Substitutions in a minibinder against a periplasmic mercury ion-binding protein

The target was a bacterial periplasmic mercury ion-binding protein.

Target sequence: MKKLALTLALVLATPAAFAGEQVVKLSVPGMYCASCPFIVQSAISAVDGVEQVEADLETRSATVTFDDGVATVDAIIAASTNAGYPATVEKAGS

Starting binder sequence: PPHMSDAEMIRYIDDFLAWARENEPKVADNVEKFARAFKAEEDPEEKEHAFRAFRRFAENLRARQ

Predicted complex (target, then binder):
């Protein structure tokens, strides 16, 4: 009984269950048309581990929620770039 | 000049949407939204740019299969 309580506490203390989800914002300057955001969203959503993508035409950016144990930022950027929309990580405060 | 008519572009997009619904369902919603926005687009140069990008995406995705 006490060992089960300690195991539960260790699981709550370890970030492994919470470390998978990350959010990245990308600059996508080629995204200038009304239908362009949907291509970017399609390409990025096809990456394994991507949970959500929201492209914004007004700011020419894409916000991507992903499982960092499955997807990488590099794979997300490559998906957008391969569709013809080069993307770079946008730094906060720019 | 070797570019597709509106009807040919729309047929390509709709054919790909049908394929995506069966083979890559997680992109199907965004592809459908693209199709609606593409059909509503009035500027032929913007339609052509959007279609080239769409076709590149579609060909790359099919190549994974």
């Amino acid at each position: 009984m006490k060992k089960l309580a300690l195991t539960l506490a260790l699981v709550l203390a370890t970030p492994a269950a919470f470390a998978g989800e990350q959010v990245v914002k990308l600059s996508v300057p080629g995204m200038y048309c009304a239908s362009c955001p949907f291509i970017v969203q399609s390409a990025i959503s096809a990456v394994d581990g991507v949970e959500q993508v929201e492209a914004d035409l007004e700011t020419r950016s894409a916000t991507v929620t992903f499982d960092d144990g499955v997807a990488t930022v590099d794979a997300i950027i490559a998906a957008s770039t391969n569709a013809g929309y080069p993307a770079t990580v946008e730094k906060a405060g720019s | 000049p070797p570019h597709m008519s509106d009807a040919e572009m729309i047929r390509y997009i709709d054919d790909f949407l049908a394929w995506a619904r069966e083979n890559e369902p997680k992109v199907a919603d965004n592809v459908e939204k693209f199709a609606r926005a593409f059909k509503a687009e009035e500027d032929p140069e913007e339609k052509e740019h959007a279609f080239r990008a769409f076709r590149r995406f579609a060909e790359n995705l099919r190549a994974r299969q």

Every structure and binding outcome described here came from computation rather than experiment.

Trial 1. Once the substitution of lysine 33 to valine was introduced, the binder was predicted to bind much more weakly. Both side chains lay against target Phe38 from helix 2. Nearby, binder Val27 gained contact with target Ser42 and binder Asn30 a hydrogen bond to target Ser45, but binder Lys26 lost its packing against target Ala46 and its salt bridge to target Asp48. Beta-branched valine suits helices poorly and may have shifted this one. The starting design remained the parent sequence.

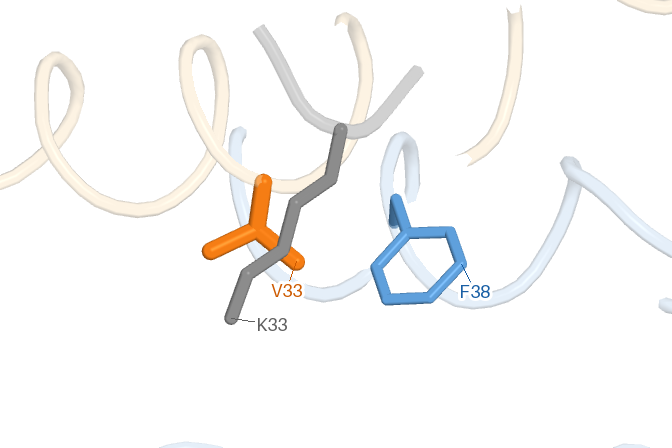
Lysine 33 to valine, with the old side chain in gray, the new one in orange and target Phe38 in blue. The close-ups each come from a single predicted structure, whose polar contacts are dashed; the text counts only contacts that most of the models share.

Trial 2. Scoring glutamate 46 to histidine suggested better binding to the target. The glutamate, on helix 3, had only grazed target Cys33, whereas histidine rested against target Tyr32 and Cys33. Binder His49 also gained a hydrogen bond to target Tyr85. A largely neutral ring probably suited this aromatic and sulfur-bearing loop better than a carboxylate did. This variant became the parent sequence.

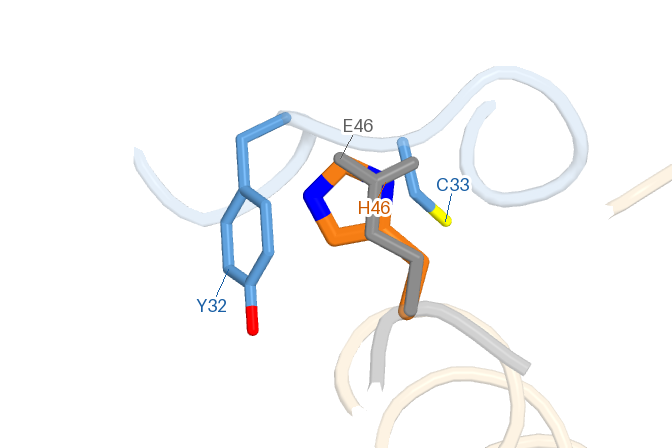
Glutamate 46 to histidine, beside target Tyr32 and Cys33.

Trial 3. Weaker binding was computed for lysine 26 to serine. From helix 2, the lysine had lain along target Ala46 and paired with target Asp48, while serine only brushed target Ser45. The hydrogen bond from binder His49 to target Tyr85 also disappeared. Serine apparently lacked the reach and charge to replace lysine, and the substitution was dropped.

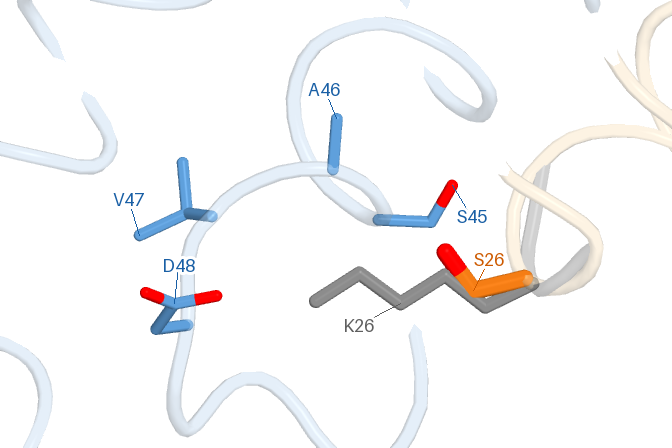
Lysine 26 to serine, with target Ser45, Ala46, Val47 and Asp48.

Trial 4. With arginine 64 changed to alanine, modelled binding became neither appreciably tighter nor weaker. The arginine, at the end of helix 3, had donated a hydrogen bond to the backbone of target Ala46, and alanine made no lasting contact. Such a bond from a flexible side chain near the terminus may have been worth little. The parent sequence kept Arg64.

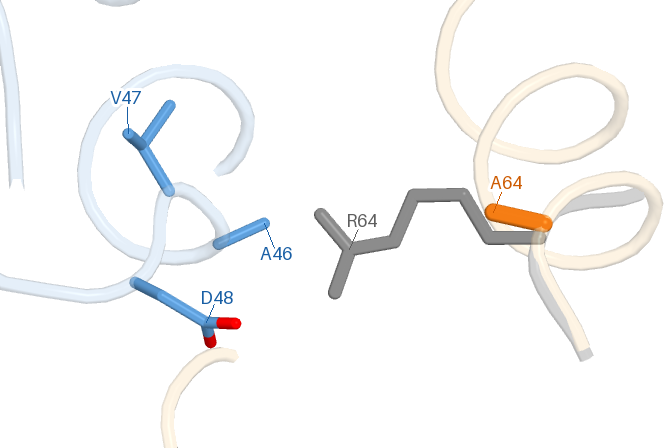
Arginine 64 to alanine, with target Ala46, Val47 and Asp48.

Trial 5. Scoring arginine 56 to glycine pointed to poorer predicted binding. The long arginine side chain on helix 3 had covered target Asn82 and Ala83, and glycine held no consistent contact. The lost packing was a likely cause, possibly compounded by glycine's tendency to loosen helices. Arg56 was retained.

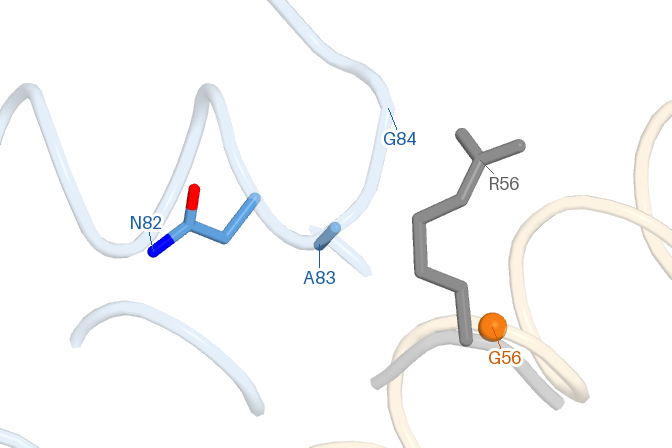
Arginine 56 to glycine, with target Asn82, Ala83 and Gly84.

Trial 6. For histidine 49 to tryptophan, the computation gave weaker binding. The histidine, on helix 3, had leaned on target Tyr32 and formed hydrogen bonds with target Tyr32 and Tyr85. Tryptophan preserved only the packing, suggesting that a larger ring could not make up for well-placed polar atoms. The parent sequence was unchanged.

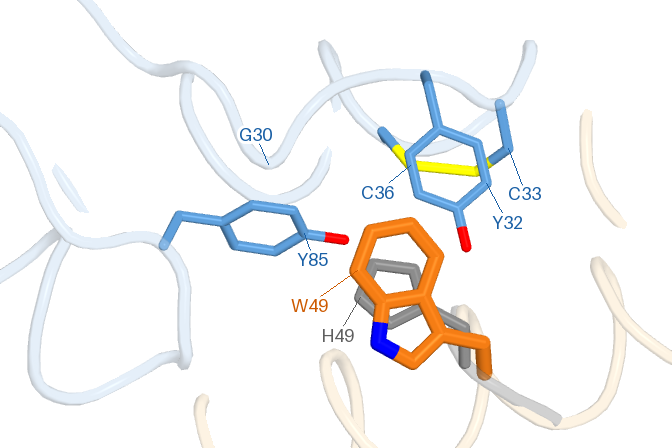
Histidine 49 to tryptophan, with target residues including Tyr32, Cys33 and Tyr85.

Trial 7. After the substitution of asparagine 30 to glutamate, the design became a much weaker binder in the prediction. This helix 2 position kept its hydrogen bond to target Gln41 and its contact with target Ser42, but no longer packed against Gln41. Binder Lys26 lost its packing and salt bridge at target Ala46 and Asp48, and binder His49 its bond to target Tyr85. A negative charge one turn from Lys26 may have drawn that lysine away from the target. Asn30 was kept.

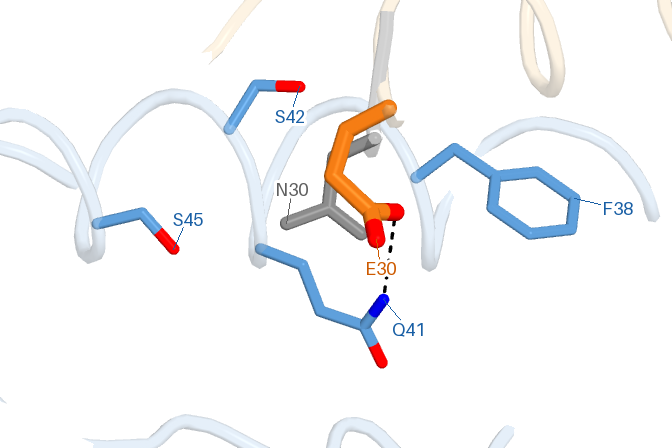
Asparagine 30 to glutamate, with target Phe38, Gln41, Ser42 and Ser45.

Trial 8. Modelling histidine 49 to methionine suggested poorer binding. Methionine settled against target Cys33, giving up the histidine's packing with target Tyr32 and its hydrogen bonds to target Tyr32 and Tyr85. As with tryptophan, nonpolar contact seemed an inadequate exchange, and the substitution was discarded.

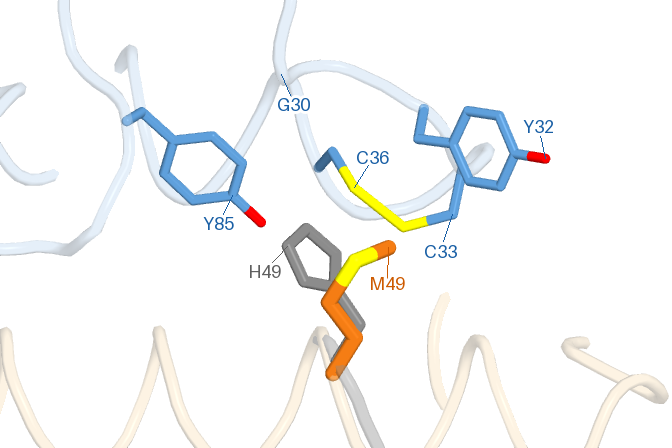
Histidine 49 to methionine, with target residues including Tyr32, Cys33 and Tyr85.

Trial 9. Computed binding for phenylalanine 34 to tryptophan was much weaker. The phenylalanine on helix 2 had sat against target Ser35 and Ile39. Tryptophan kept those contacts, reached target Phe38 and formed a hydrogen bond to target Ser35, while binder Phe57 picked up target Ile39 and Ala83. However, binder Lys26 and Val27 stopped packing against target Ala46, and the salt bridge to target Asp48 broke. The larger ring plausibly propped the start of helix 2 away from the target. Phe34 stayed.

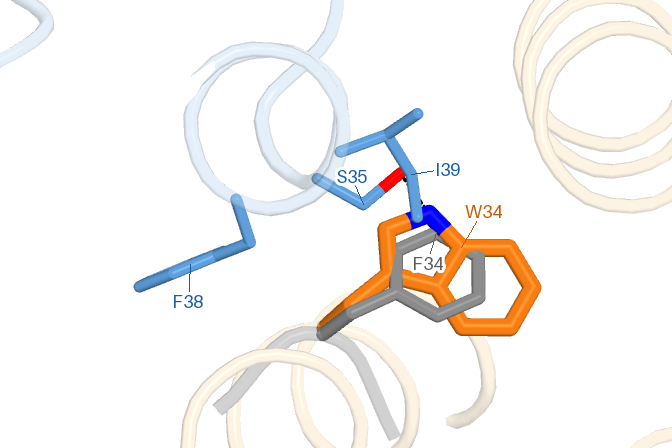
Phenylalanine 34 to tryptophan, with target Ser35, Phe38 and Ile39.

Trial 10. Once alanine 53 was changed to valine, predicted binding became far weaker. Both residues touched target Ile39 and Tyr85 from helix 3, so the local contacts did not explain the drop. Elsewhere, binder Val27 gained contact with target Ser45, but binder Lys26 lost target Asp48 and binder Arg56 lost target Ala83. Branching so close to the backbone may have altered how the helices were seated. The substitution was not carried forward.

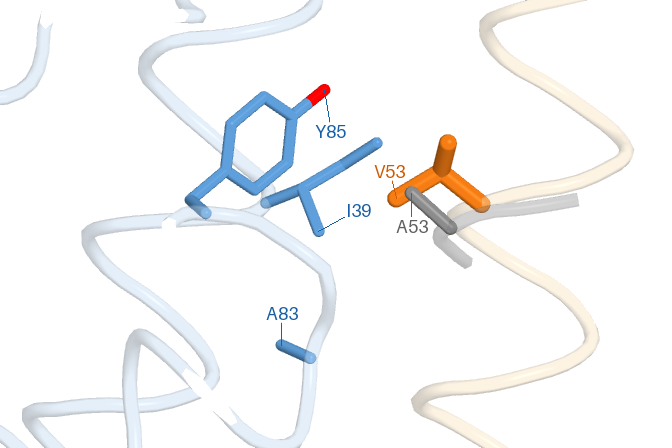
Alanine 53 to valine, with target Ile39, Ala83 and Tyr85.

Trial 11. Scoring phenylalanine 57 to tryptophan predicted much poorer binding. The phenylalanine on helix 3 had rested on target Ser42 and Ala43. Tryptophan kept Ser42 but exchanged Ala43 for target Ile39 and Ala83. As in trial 9, binder Lys26 and Val27 lost their packing against target Ala46, along with the salt bridge to target Asp48, again suggesting that extra bulk acted as a wedge. The parent sequence kept Phe57.

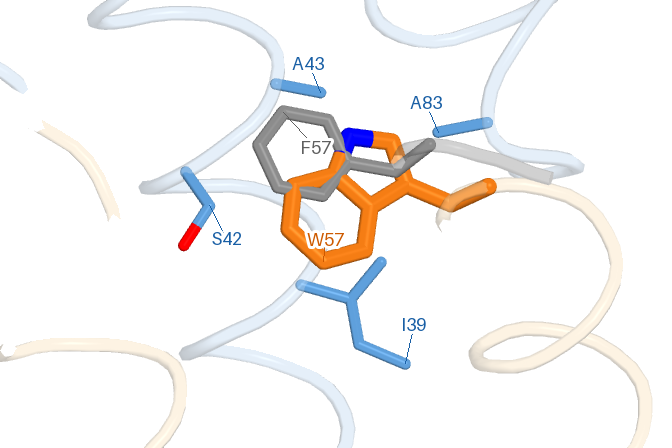
Phenylalanine 57 to tryptophan, with target Ile39, Ser42, Ala43 and Ala83.

Trial 12. The calculation for lysine 26 to leucine returned weaker binding. Leucine merely skimmed target Ser45, reproducing neither the lysine's packing against target Ala46 nor its pairing with target Asp48. Binder Val27 gained contact with target Ser42, while binder His49 lost its bond to target Tyr85. Hydrophobic bulk appeared to be no replacement for a long cationic side chain, and Lys26 remained.

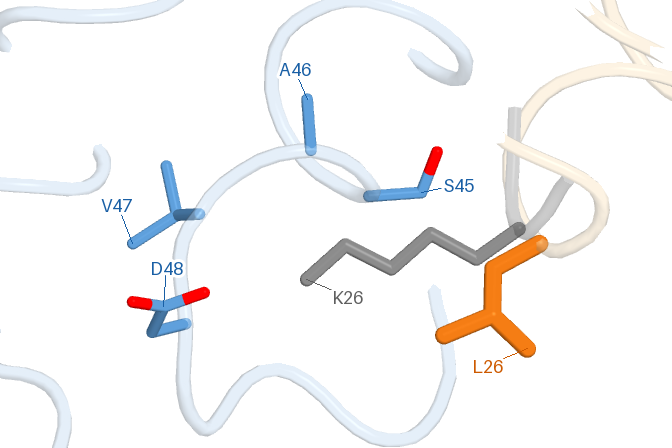
Lysine 26 to leucine, with target Ser45, Ala46, Val47 and Asp48.

Trial 13. With leucine 61 changed to phenylalanine, the binder was expected to bind far more weakly. The leucine on helix 3 had scarcely reached target Ala46, whereas the ring lay against it. Binder Lys26 gained a hydrogen bond to the backbone of target Ser45 but lost its salt bridge to target Asp48. Binder His49 also lost its bond to target Tyr85, and binder Ala53 its contact with target Ile39. The ring seemed to win its contact by displacing others, and the substitution was dropped.

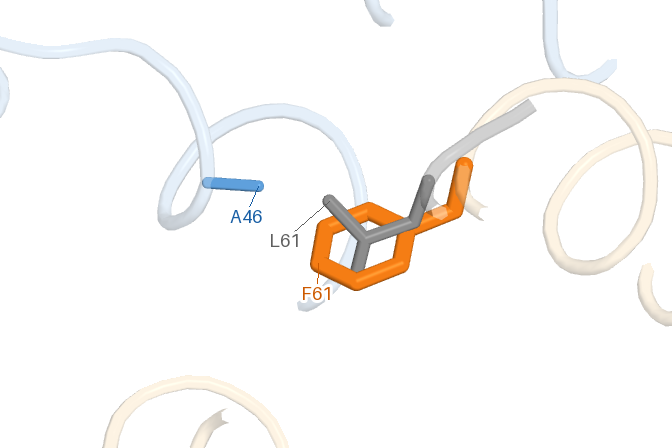
Leucine 61 to phenylalanine, beside target Ala46.

Trial 14. Modelling lysine 26 to glycine indicated poorer binding. Glycine made no persistent contact where lysine had engaged target Ala46 and Asp48, and binder His49 again lost its bond to target Tyr85. Serine, leucine and glycine had fared alike, pointing to the missing lysine interactions as the shared cause. The parent sequence stood.

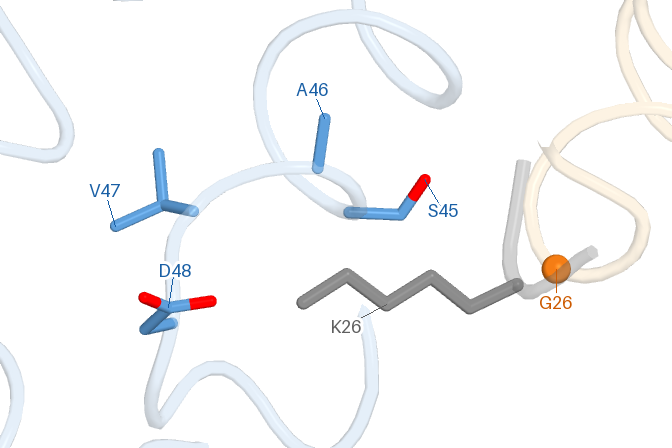
Lysine 26 to glycine, with target Ser45, Ala46, Val47 and Asp48.

Trial 15. For histidine 3 to glycine, computed binding was essentially unaltered. Neither residue made a stable target contact from this loop near the binder's amino terminus, which probably explained the indifference. His3 was retained.

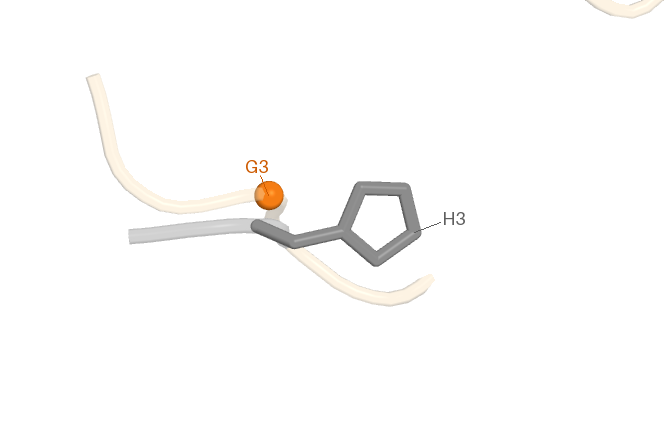
Histidine 3 to glycine, with no target residue near enough to be drawn.

Trial 16. Once lysine 33 was changed to alanine, the design was predicted to bind about as well as before. Alanine still touched target Phe38, and no other contacts changed. The lysine's charge and length therefore seemed dispensable, and the drop in trial 1 more likely reflected valine's shape. The parent sequence kept Lys33.

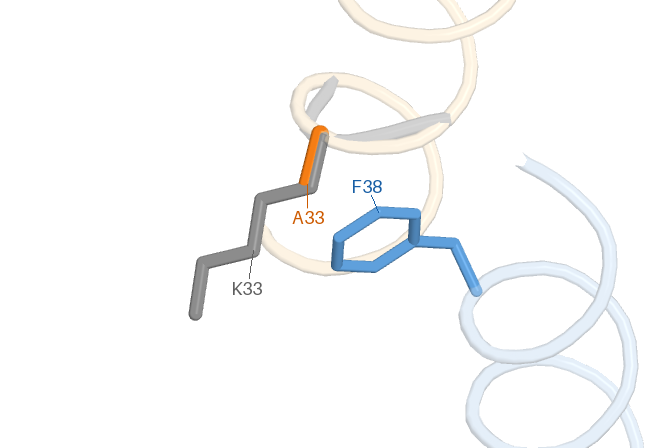
Lysine 33 to alanine, beside target Phe38.

Trial 17. Scoring histidine 49 to glutamate suggested poorer binding in the model. Glutamate kept a hydrogen bond to target Tyr32 but lost the packing against it and the bond to target Tyr85. Binder His46 slipped off target Tyr32 and binder Ala53 off target Ile39, although binder Arg56 gained a hydrogen bond to the backbone of target Ala83. Taken with trials 6 and 8, this implied that the position needed packing and hydrogen bonding together. His49 stayed.

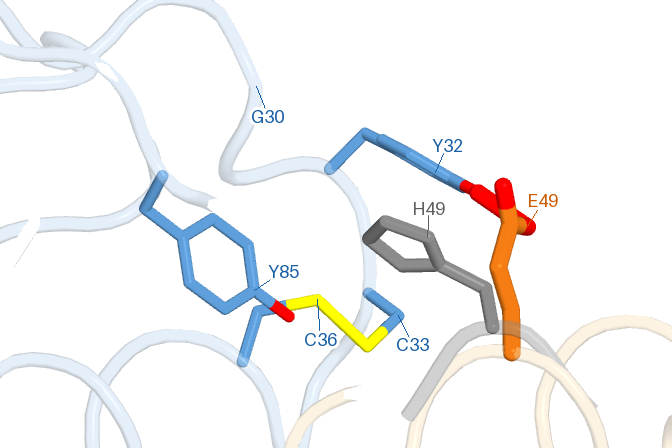
Histidine 49 to glutamate, with target residues including Tyr32, Cys33 and Tyr85.

Trial 18. For alanine 53 to asparagine, tighter binding was computed. Alanine had touched target Ile39 and Tyr85, whereas asparagine lay against target Ala83 and Tyr85 and formed a hydrogen bond to that tyrosine. Branching farther from the backbone than valine, asparagine could presumably turn its amide toward a polar partner without crowding the interface. The substitution was kept.

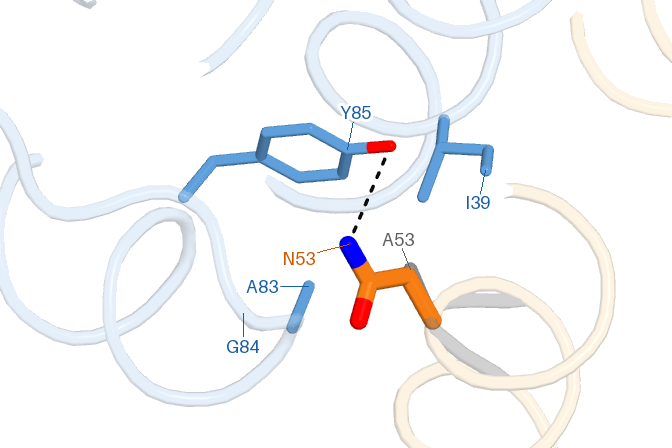
Alanine 53 to asparagine, with target Ile39, Ala83, Gly84 and Tyr85.

The best design combined glutamate 46 to histidine with alanine 53 to asparagine. It was predicted to bind far better than the starting design, and its interface was modelled with confidence.

Final binder sequence: PPHMSDAEMIRYIDDFLAWARENEPKVADNVEKFARAFKAEEDPEHKEHAFRNFRRFAENLRARQ

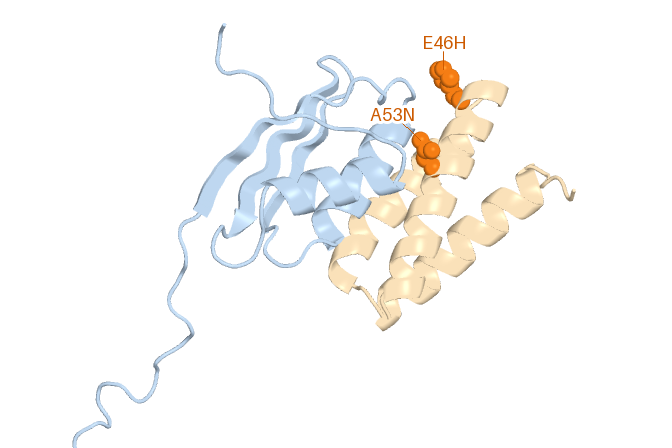
The whole final complex, with the target in pale blue, the binder in pale orange and the side chains that differ from the start as orange spheres.

Along the target helix from Ser35 to Ala46, the predictions favored a close fit without added bulk. Binder Phe34, Phe54 and Phe57 together covered target Ser35, Ile39, Ser42 and Ala43, while binder Ala37 and either lysine or alanine at position 33 met target Phe38. Neutral binder Asn30 was preferred to glutamate opposite target Gln41. At the end of that helix, binder Val27 touched target Ala46, and the long, positive binder Lys26 reached target Asp48.

Around target Tyr32 and Tyr85, the predictions favored compact polar side chains able to pack. Binder His46 lay against target Tyr32 and Cys33, binder His49 and Glu45 both packed and hydrogen-bonded with target Tyr32, and binder Asn53 did the same with target Tyr85. Beside them, the long binder Arg56 covered target Asn82 to Gly84, and binder Asn60 bonded to the backbone of target Asn82. Binder His3 and Arg64 appeared to matter little.

The predictions disfavored the tested replacements of binder Lys26, His49 and Arg56. They penalized most heavily tryptophan at binder position 34 or 57, phenylalanine at 61, valine at 33 or 53, and glutamate at 30. Each of these broke the salt bridge to target Asp48, yet cost more than removing the lysine itself, which suggested a wider disturbance of the fit. New contacts were favored only where the rest of the interface stayed largely in place.